User: What surface does this nanobody cover on its target, a DUF192 domain-containing protein from Bacillales?

Target: MNSLIRTIPYSIELADSFFKRLRGLMFRKVELKEEGLWIIPCNSIHMCFMNFSIDAVFLSKEGRIVRMVEDLKPWRFVKPIKNAYSVIELPSGTIKRHDLKIGEIIKI

Starting nanobody: EVQLVESGGGLVKPGGSLRLSCAASGFTFSSYFMAWFRQAPGKEREFVSAIGTSGNTGYADSVKGRFTISRDNAKNSLYLQMNSLRAEDTAVYYCAAARRLSRYKSPEDNFEYWGQGTLVTVSS

Predicted complex (target, then binder):
């Protein structure tokens, strides 16, 4: 399959400080819009103190989608995923809009 | 010597109310995120509610609209007002404290201090 590599046309920020890696989007009031946050290492997330829903895309070390959670609401969580190495947090609806699929590789 | 001591549990009929308390000592209470978790017989411990250092709150879907978390920093106390109780609310309720919350691990793994629990039984 020659189309397994995907690029999401959004501004995706690598969490590059201790505080960003700790909090992420926690307490933020304005929803994501054509932007995202990439957290490494990560195999689990919780939505405590989040003010909006997100789409969560979990990736292997090779950047392959191993799990997706659409419209993950505040005060929910995703239990640890054994093969996940990182997560991209995206605007709710992104997975459907861009037809992302398990097994595809995300280039950031 | 951090201590979290829950109280206020008991037997109550469906539709009834209970107020749980958690007395905290041995740390700067106002600087900690506080939460309630519960564990029903044969089930995994699950998140119920949390309150931040600025007073913002949140709830698991199963209790939203029925339970209210609050804190009194002057009394080093955490509360859970539980209304419209159902049989499914039967569990041991635990008070928990965290200095920092990482979004990128489970809620339970964030909490470093735990109480011994108080039993709530909802039964006719």
């Amino acid at each position: 399959m020659n189309s397994l590599i995907r690029t999401i046309p959004y501004s995706i920020e690598l969490a590059d400080s201790f505080f960003k890696r700790l909090r992420g989007l926690m307490f933020r009031k304005v929803e994501l819009k054509e932007e995202g946050l990439w957290i490494i290492p990560c195999n689990s997330i919780h939505m405590c103190f989040m003010n909006f829903s997100i789409d969560a895309v979990f990736l292997s070390k090779e950047g392959r989608i191993v799990r997706m959670v659409e419209d993950l609401k505040p005060w929910r969580f995703v239990k640890p995923i054994k093969n996940a190495y990182s997560v991209i947090e995206l605007p709710s609806g992104t997975i459907k809009r861009h037809d992302l699929k398990i097994g595809e590789i995300i280039k950031i | 010597e951090v201590q979290l001591v829950e109280s206020g549990g008991g037997l109550v009929k469906p539709g009834g109310s209970l107020r749980l308390s958690c007395a905290a000592s041995g740390f700067t209470f106002s600087s900690y995120f506080m939460a309630w978790f519960r564990q029903a017989p044969g089930k995994e411990r699950e998140f119920v509610s949390a309150i931040g250092t600025s007073g913002n709150t949140g709830y698991a879907d199963s209790v939203k609209g029925r339970f209210t978390i609050s804190r009194d920093n002057a009394k080093n106390s955490l509360y859970l007002q539980m209304n419209s109780l159902r049989a499914e609310d039967t569990a041991v309720y635990y008070c928990a404290a965290a200095r920092r919350l990482s979004r990128y691990k489970s809620p339970e793994d964030n909490f470093e201090y735990w109480g011994q629990g108080t039993l709530v039984t909802v039964s006719s």

Expert: It covers a largely hydrophobic patch of the target: a helix around Leu22, loops carrying Phe27, His46, Phe49 and Trp75, and a strand bearing the acidic Glu89. The nanobody's CDR3 makes most of the contacts. Numbering is sequential along each chain, not an antibody scheme. All structures and binding effects here are computed predictions, not experimental findings.

User: Would Phe33Tyr with Thr57Ser be a step backward?

Expert: No, it is a large predicted step forward and becomes the working design. In CDR1, Tyr33 lies against target Phe27 and Phe49 just as phenylalanine does, while CDR2 position 57 only grazes target Trp75 either way. Binder Arg100 gains target Phe18, and binder Ala50 loses Trp75. These contacts do not explain so large a gain, and neither mutation can be credited alone.

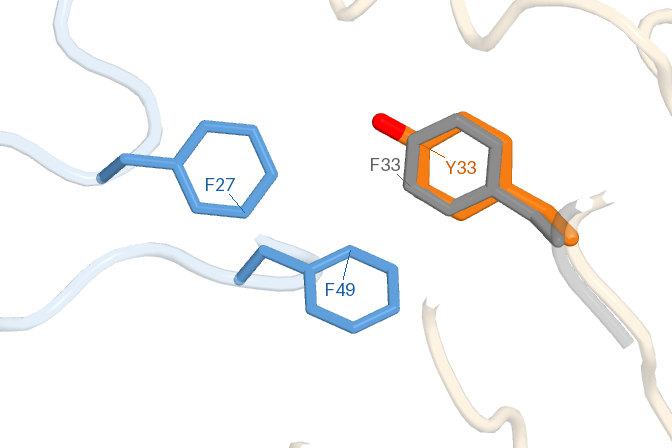
Phe33Tyr beside target Phe27 and Phe49, with the old side chain gray, the new one orange and target residues blue. Throughout, dashed lines are the polar contacts of just the one model drawn; only those that persist from model to model count as bonds in the text.

User: Choose one label for Ser106Pro: beneficial, detrimental or neutral.

Expert: Beneficial in the prediction, and it is kept. Serine in this CDR3 position only brushes target Ser44 and His46, whereas proline rests against target Pro80. Binder Ala50 and Ser102 also gain target Phe49 and Leu22, respectively. Proline may supply a compact nonpolar contact while stiffening the loop.

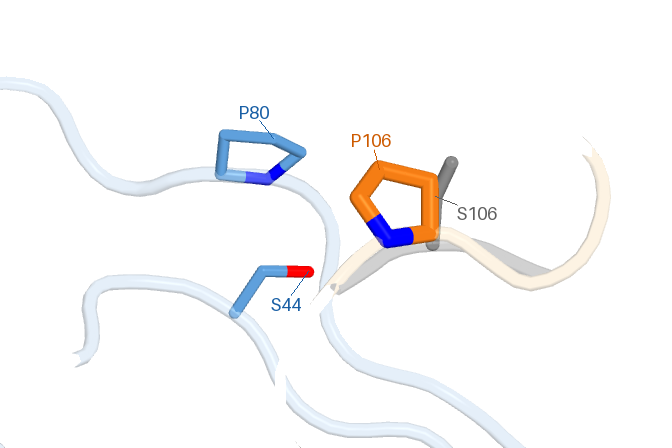
Ser106Pro with target Ser44 and Pro80.

User: Would Gly52Ser with Pro106Tyr bind any differently from the working design?

Expert: Yes, it is predicted to bind more weakly. Ser52 in CDR2 meets target Phe27 and Phe49, where glycine hardly reaches, and Tyr106 spreads from target Pro80 across Phe77, Val78 and Lys79. However, packing is lost between binder Asp61 and target Arg76, and between binder Ser102 and target Leu22. The added bulk may disturb the fit elsewhere.

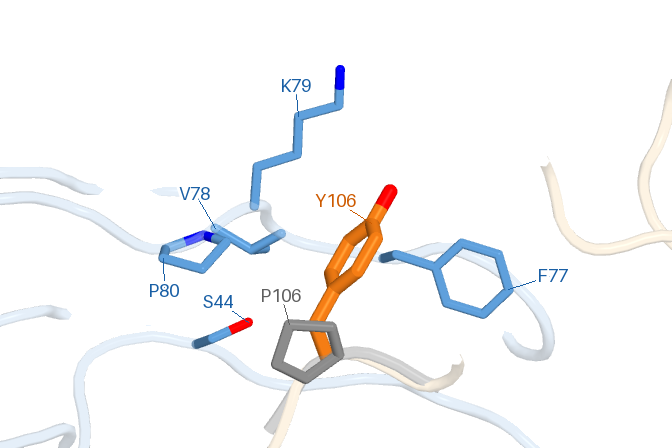
Pro106Tyr with target Phe77, Val78, Lys79 and Pro80.

User: Is the Ser102Arg and Arg103Gln variant predicted to be the better binder?

Expert: No, it is predicted to be far worse. Binder position 102 keeps its contacts with target Leu22 and His46. Binder Arg103 lies along target Arg23, Met26, His46 and Met50 and forms a salt bridge with Glu89. Glutamine retains the backbone hydrogen bonds but loses that packing and offers Glu89 only a neutral hydrogen bond. That plausibly hurts, though Arg102 may contribute.

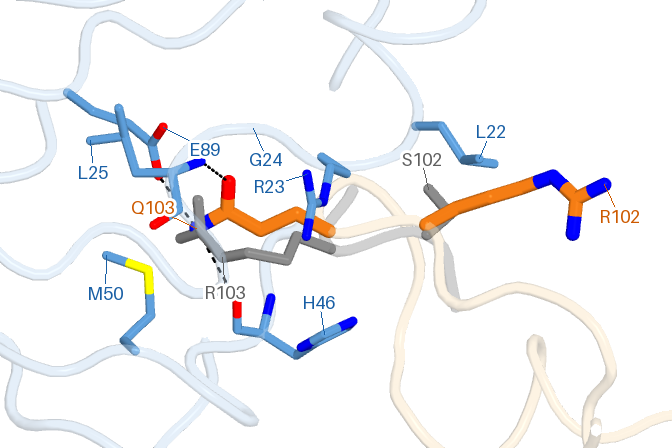
Arg103Gln and Ser102Arg with target Leu22, His46, Met50 and Glu89.

User: What would you anticipate from Tyr33Asn with Pro106Ser?

Expert: A large decline in predicted binding. Ser106 still meets target Pro80, but Asn33 loses target Phe27 and scarcely reaches Phe49. Binder Ser102 and Tyr104 both lose their packing against target Leu22. A small polar amide is probably a poor partner for two phenyl rings, although this trial also removes the helpful proline.

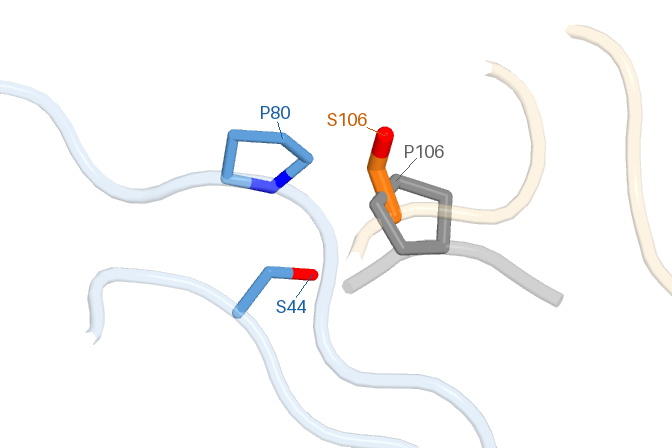
Pro106Ser with target Ser44 and Pro80.

User: After Pro106Tyr alone, does binding go down?

Expert: Yes, predicted binding goes down. Tyrosine adds target Val78 and Lys79 to the Pro80 contact, but binder Phe47, Ala50 and Asp61 lose packing against target Cys48, Phe49 and Arg76, respectively. The large ring seems to gain local contact at the expense of the nanobody's seating, and it could account for the earlier decline alongside Gly52Ser.

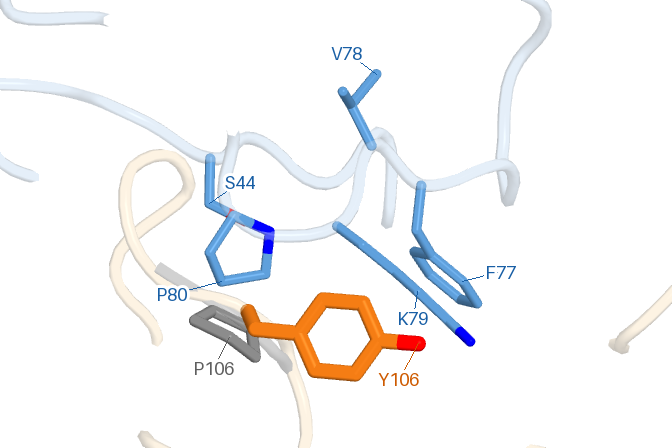
Pro106Tyr near target Val78, Lys79 and Pro80.

User: Would Tyr59Thr be a step backward?

Expert: No, the prediction is more like standing still, and the working design keeps tyrosine. Either side chain at this CDR2 position only skims target Trp75, which may be why the ring is dispensable. Binder Ser102 loses its contact with target Leu22 at no evident cost.

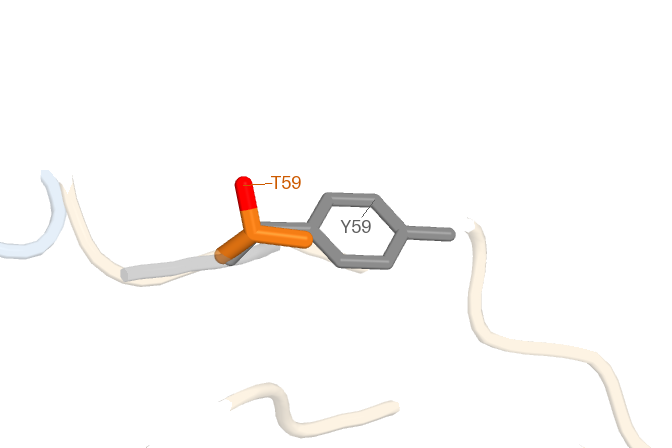
Tyr59Thr, with no target residue close enough to be drawn.

User: Is Gly52Tyr with Arg103Tyr beneficial, detrimental or neutral?

Expert: Strongly detrimental, by prediction. The variant has no reliable modelled placement, so its contacts are unknown. Tyrosine cannot reproduce arginine's salt bridge to target Glu89, and a ring replacing binder Gly52 might crowd target Phe49. Either could be responsible.

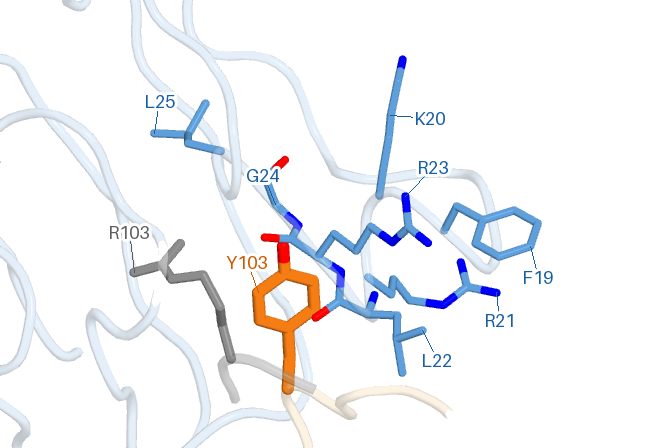
Arg103Tyr laid onto the earlier design's pose, near target Arg21, Leu22 and Arg23.

User: Would Arg100Leu with Leu101Phe change how the nanobody binds?

Expert: Yes, it is expected to bind more strongly, and both mutations join the working design. Leu100 keeps arginine's contact with target Leu22 but gives up Phe18. Phe101 keeps target Phe49 and trades Met26 for His46 and Cys48. Leucine plausibly suits the nonpolar helix face, and a phenyl ring the aromatic loop, but their contributions cannot be separated.

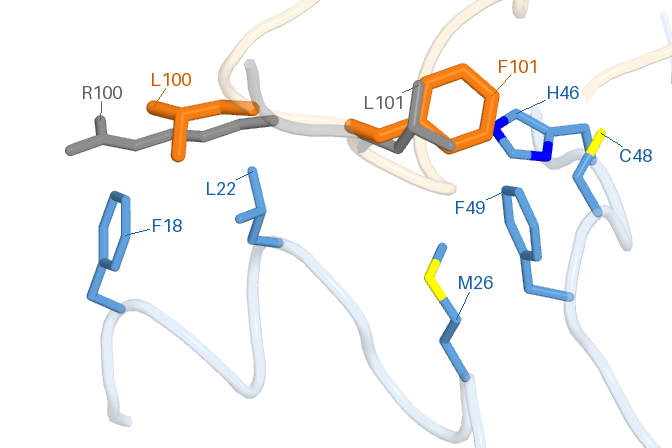
Leu101Phe and Arg100Leu with target Phe18, Leu22, His46, Cys48 and Phe49.

User: Is Pro106Phe predicted to make a better binder?

Expert: No, a worse one is predicted. Phenylalanine reaches target Lys79 as well as Pro80, while binder Asp61 and Ser102 lose packing against target Arg76 and Leu22. Since tyrosine also does worse here, its hydroxyl is an unlikely culprit. Ring bulk or the loss of proline's rigidity fits both results.

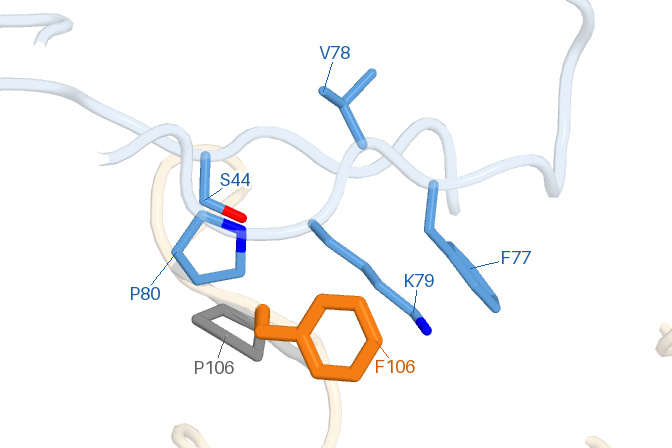
Pro106Phe with target Lys79 and Pro80.

User: What outcome would you expect from Arg103Gln with Pro107Gln?

Expert: A decline in modelled binding. Gln103 lies against target Met26, Ile45 and His46, but again replaces the Glu89 salt bridge with a hydrogen bond. Gln107 keeps proline's contacts with target His46 and Phe77 and adds Cys48, while binder Phe47 loses Phe77. The missing charge is a likely cost, though the drop is milder than with Ser102Arg as the partner.

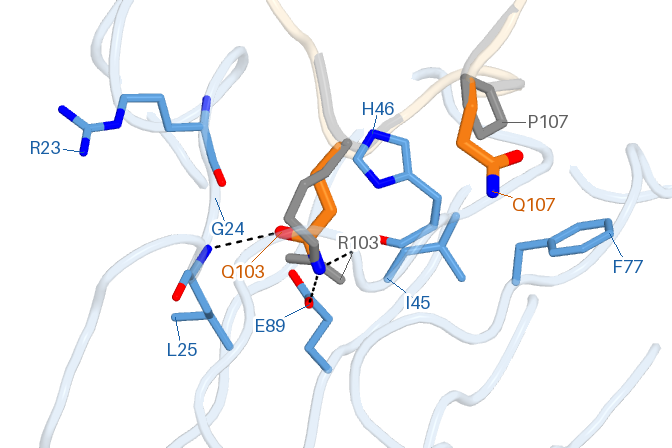
Arg103Gln and Pro107Gln with target Ile45, His46, Phe77 and Glu89.

User: Does binding fall after Tyr33Phe with Lys105Gly?

Expert: Yes, it is predicted to fall sharply. Phe33 still meets target Phe27 and Phe49. Binder Lys105 only brushes target Ser44 and His46, and glycine gains a backbone hydrogen bond to Ser44. Yet neighboring binder Tyr104 loses its hydrogen bond to target Glu89 and its packing against Leu22. Glycine may let the loop rearrange, though losing the hydroxyl at position 33 could also matter.

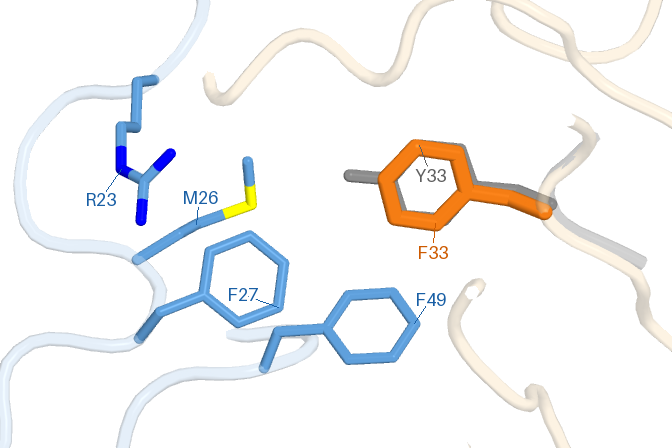
Tyr33Phe with target Arg23, Met26, Phe27 and Phe49.

User: Would Gly58Leu with Arg103Ile set the binder back?

Expert: Yes, predicted binding worsens greatly, and no dependable bound arrangement emerges. Short, branched isoleucine lacks arginine's reach and charge, so it probably leaves target Glu89 poorly matched. Binder Gly58 sits at the edge of target Trp75, and the effect of leucine there is unresolved.

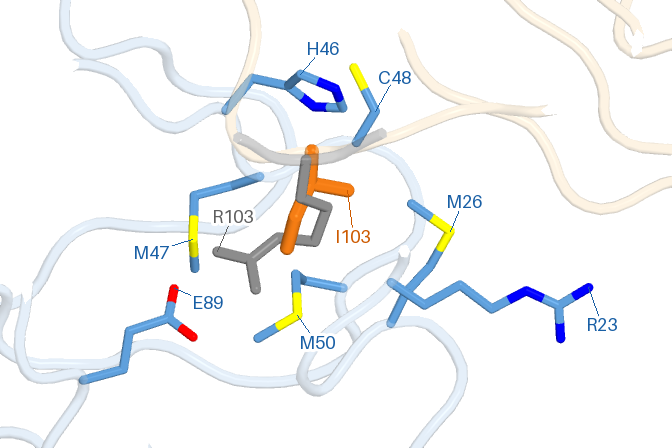
Arg103Ile laid onto the earlier design's pose, with target Met26, His46, Met50 and Glu89.

User: Which label fits Ser102Ile with Arg103Leu: beneficial, detrimental or neutral?

Expert: Detrimental, by a large predicted margin. In the working design, these two residues hold target Leu22 and His46 through backbone hydrogen bonds and packing. The variant's placement is too uncertain to show what survives. Nonpolar side chains might suit the nearby methionines of the target, but cannot pair with its Glu89.

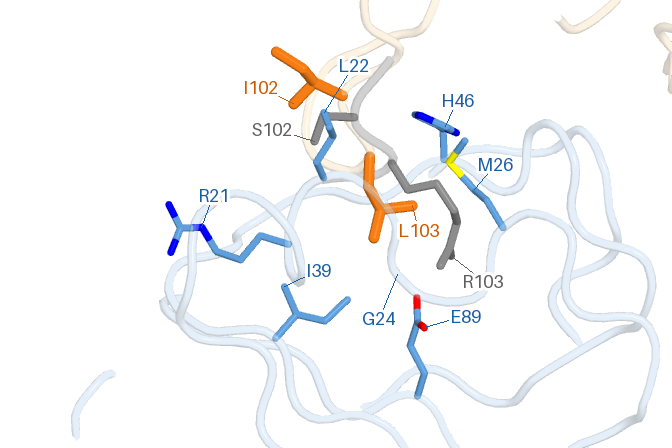
Arg103Leu and Ser102Ile with target Leu22, Met26, His46 and Glu89.

User: Would Phe101Trp with Arg103Ile bind differently from the working design?

Expert: Yes, far more weakly in the prediction, again without a trustworthy structure. Isoleucine removes the charge facing target Glu89, and tryptophan enlarges the ring that sits against target His46, Cys48 and Phe49. Because Arg103Ile also appears in another large decline, this trial says little about tryptophan itself.

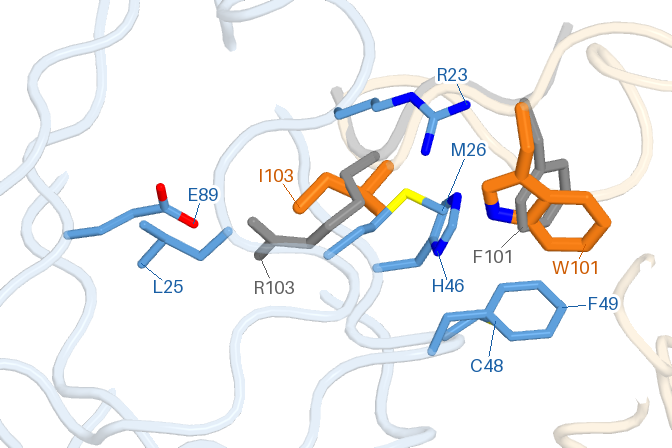
Arg103Ile and Phe101Trp with target His46, Cys48, Phe49 and Glu89.

User: Is Ser57Pro with Lys105Gly predicted to bind better?

Expert: No, it is predicted to bind far worse. Binder position 57 remains marginal beside target Trp75. Gly105 again bonds to the backbone of target Ser44, while binder Tyr104 loses its hydrogen bond and packing with target Glu89, and binder Pro106 leaves target Pro80. The recurrence suggests that Lys105 helps maintain the loop's shape, although neither trial isolates it.

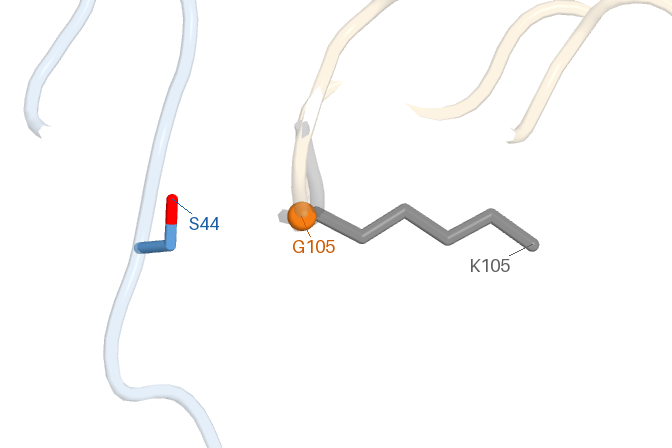
Lys105Gly with target Ser44.

User: What would you anticipate from Gly58Met with Arg103Gln?

Expert: A steep predicted decline. Where glycine only grazes target Trp75, Met58 lies against Cys48, Phe49 and Trp75. However, binder Tyr33, Phe47 and Ala50 lose target Phe27, Phe77 and Trp75, respectively, and Gln103 again forfeits the salt bridge to target Glu89. Methionine may displace its neighbors, compounding the loss of charge.

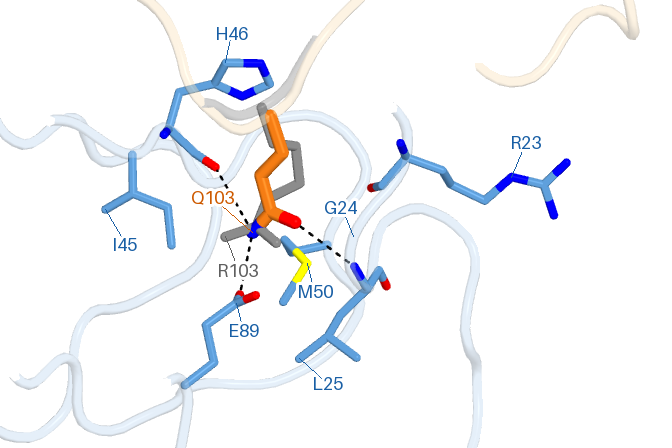
Arg103Gln with target Leu25, Ile45, His46 and Glu89.

User: Which design comes out best overall?

Expert: The working design carrying Phe33Tyr, Thr57Ser, Arg100Leu, Leu101Phe and Ser106Pro. It is predicted to bind far better than the start, with a confidently modelled interface.

Final nanobody: EVQLVESGGGLVKPGGSLRLSCAASGFTFSSYYMAWFRQAPGKEREFVSAIGTSGNSGYADSVKGRFTISRDNAKNSLYLQMNSLRAEDTAVYYCAAARLFSRYKPPEDNFEYWGQGTLVTVSS

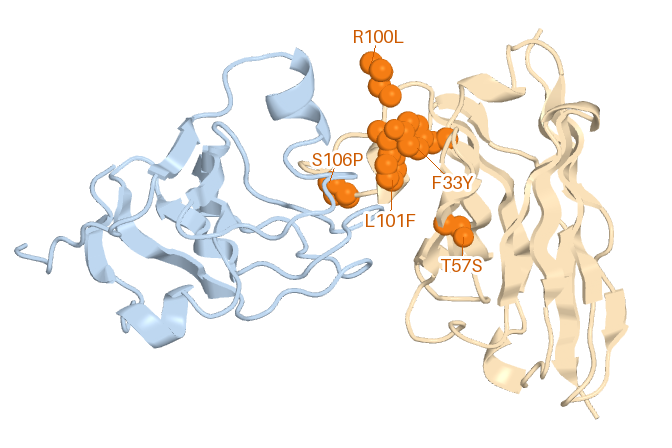
The whole final complex, with the target pale blue, the binder pale orange and side chains that differ from the start as orange spheres.

User: What does this target want from a binder?

Expert: The predictions favor a CDR3 centered on Arg103 and Tyr104, which both engage target Glu89 amid nonpolar packing, with backbone hydrogen bonds tying the loop to target Leu22 and His46. Every variant lacking Arg103 fares worse, though each carries a second mutation.

Around that center, they favor aromatic binder residues, Tyr33 and Phe101, against target Phe49, a nonpolar Leu100 against target Leu22, and a compact Pro106 against target Pro80. Framework Phe47 and Asp61 complete the modelled interface at target Trp75 and Arg76, while binder position 59 tolerates a smaller side chain.

They argue against aromatic rings at binder position 106 and, from paired mutations, against uncharged residues at 103, glycine at 105 and a small polar residue at 33. Extra local contact is not predicted to help when it comes with a looser fit elsewhere.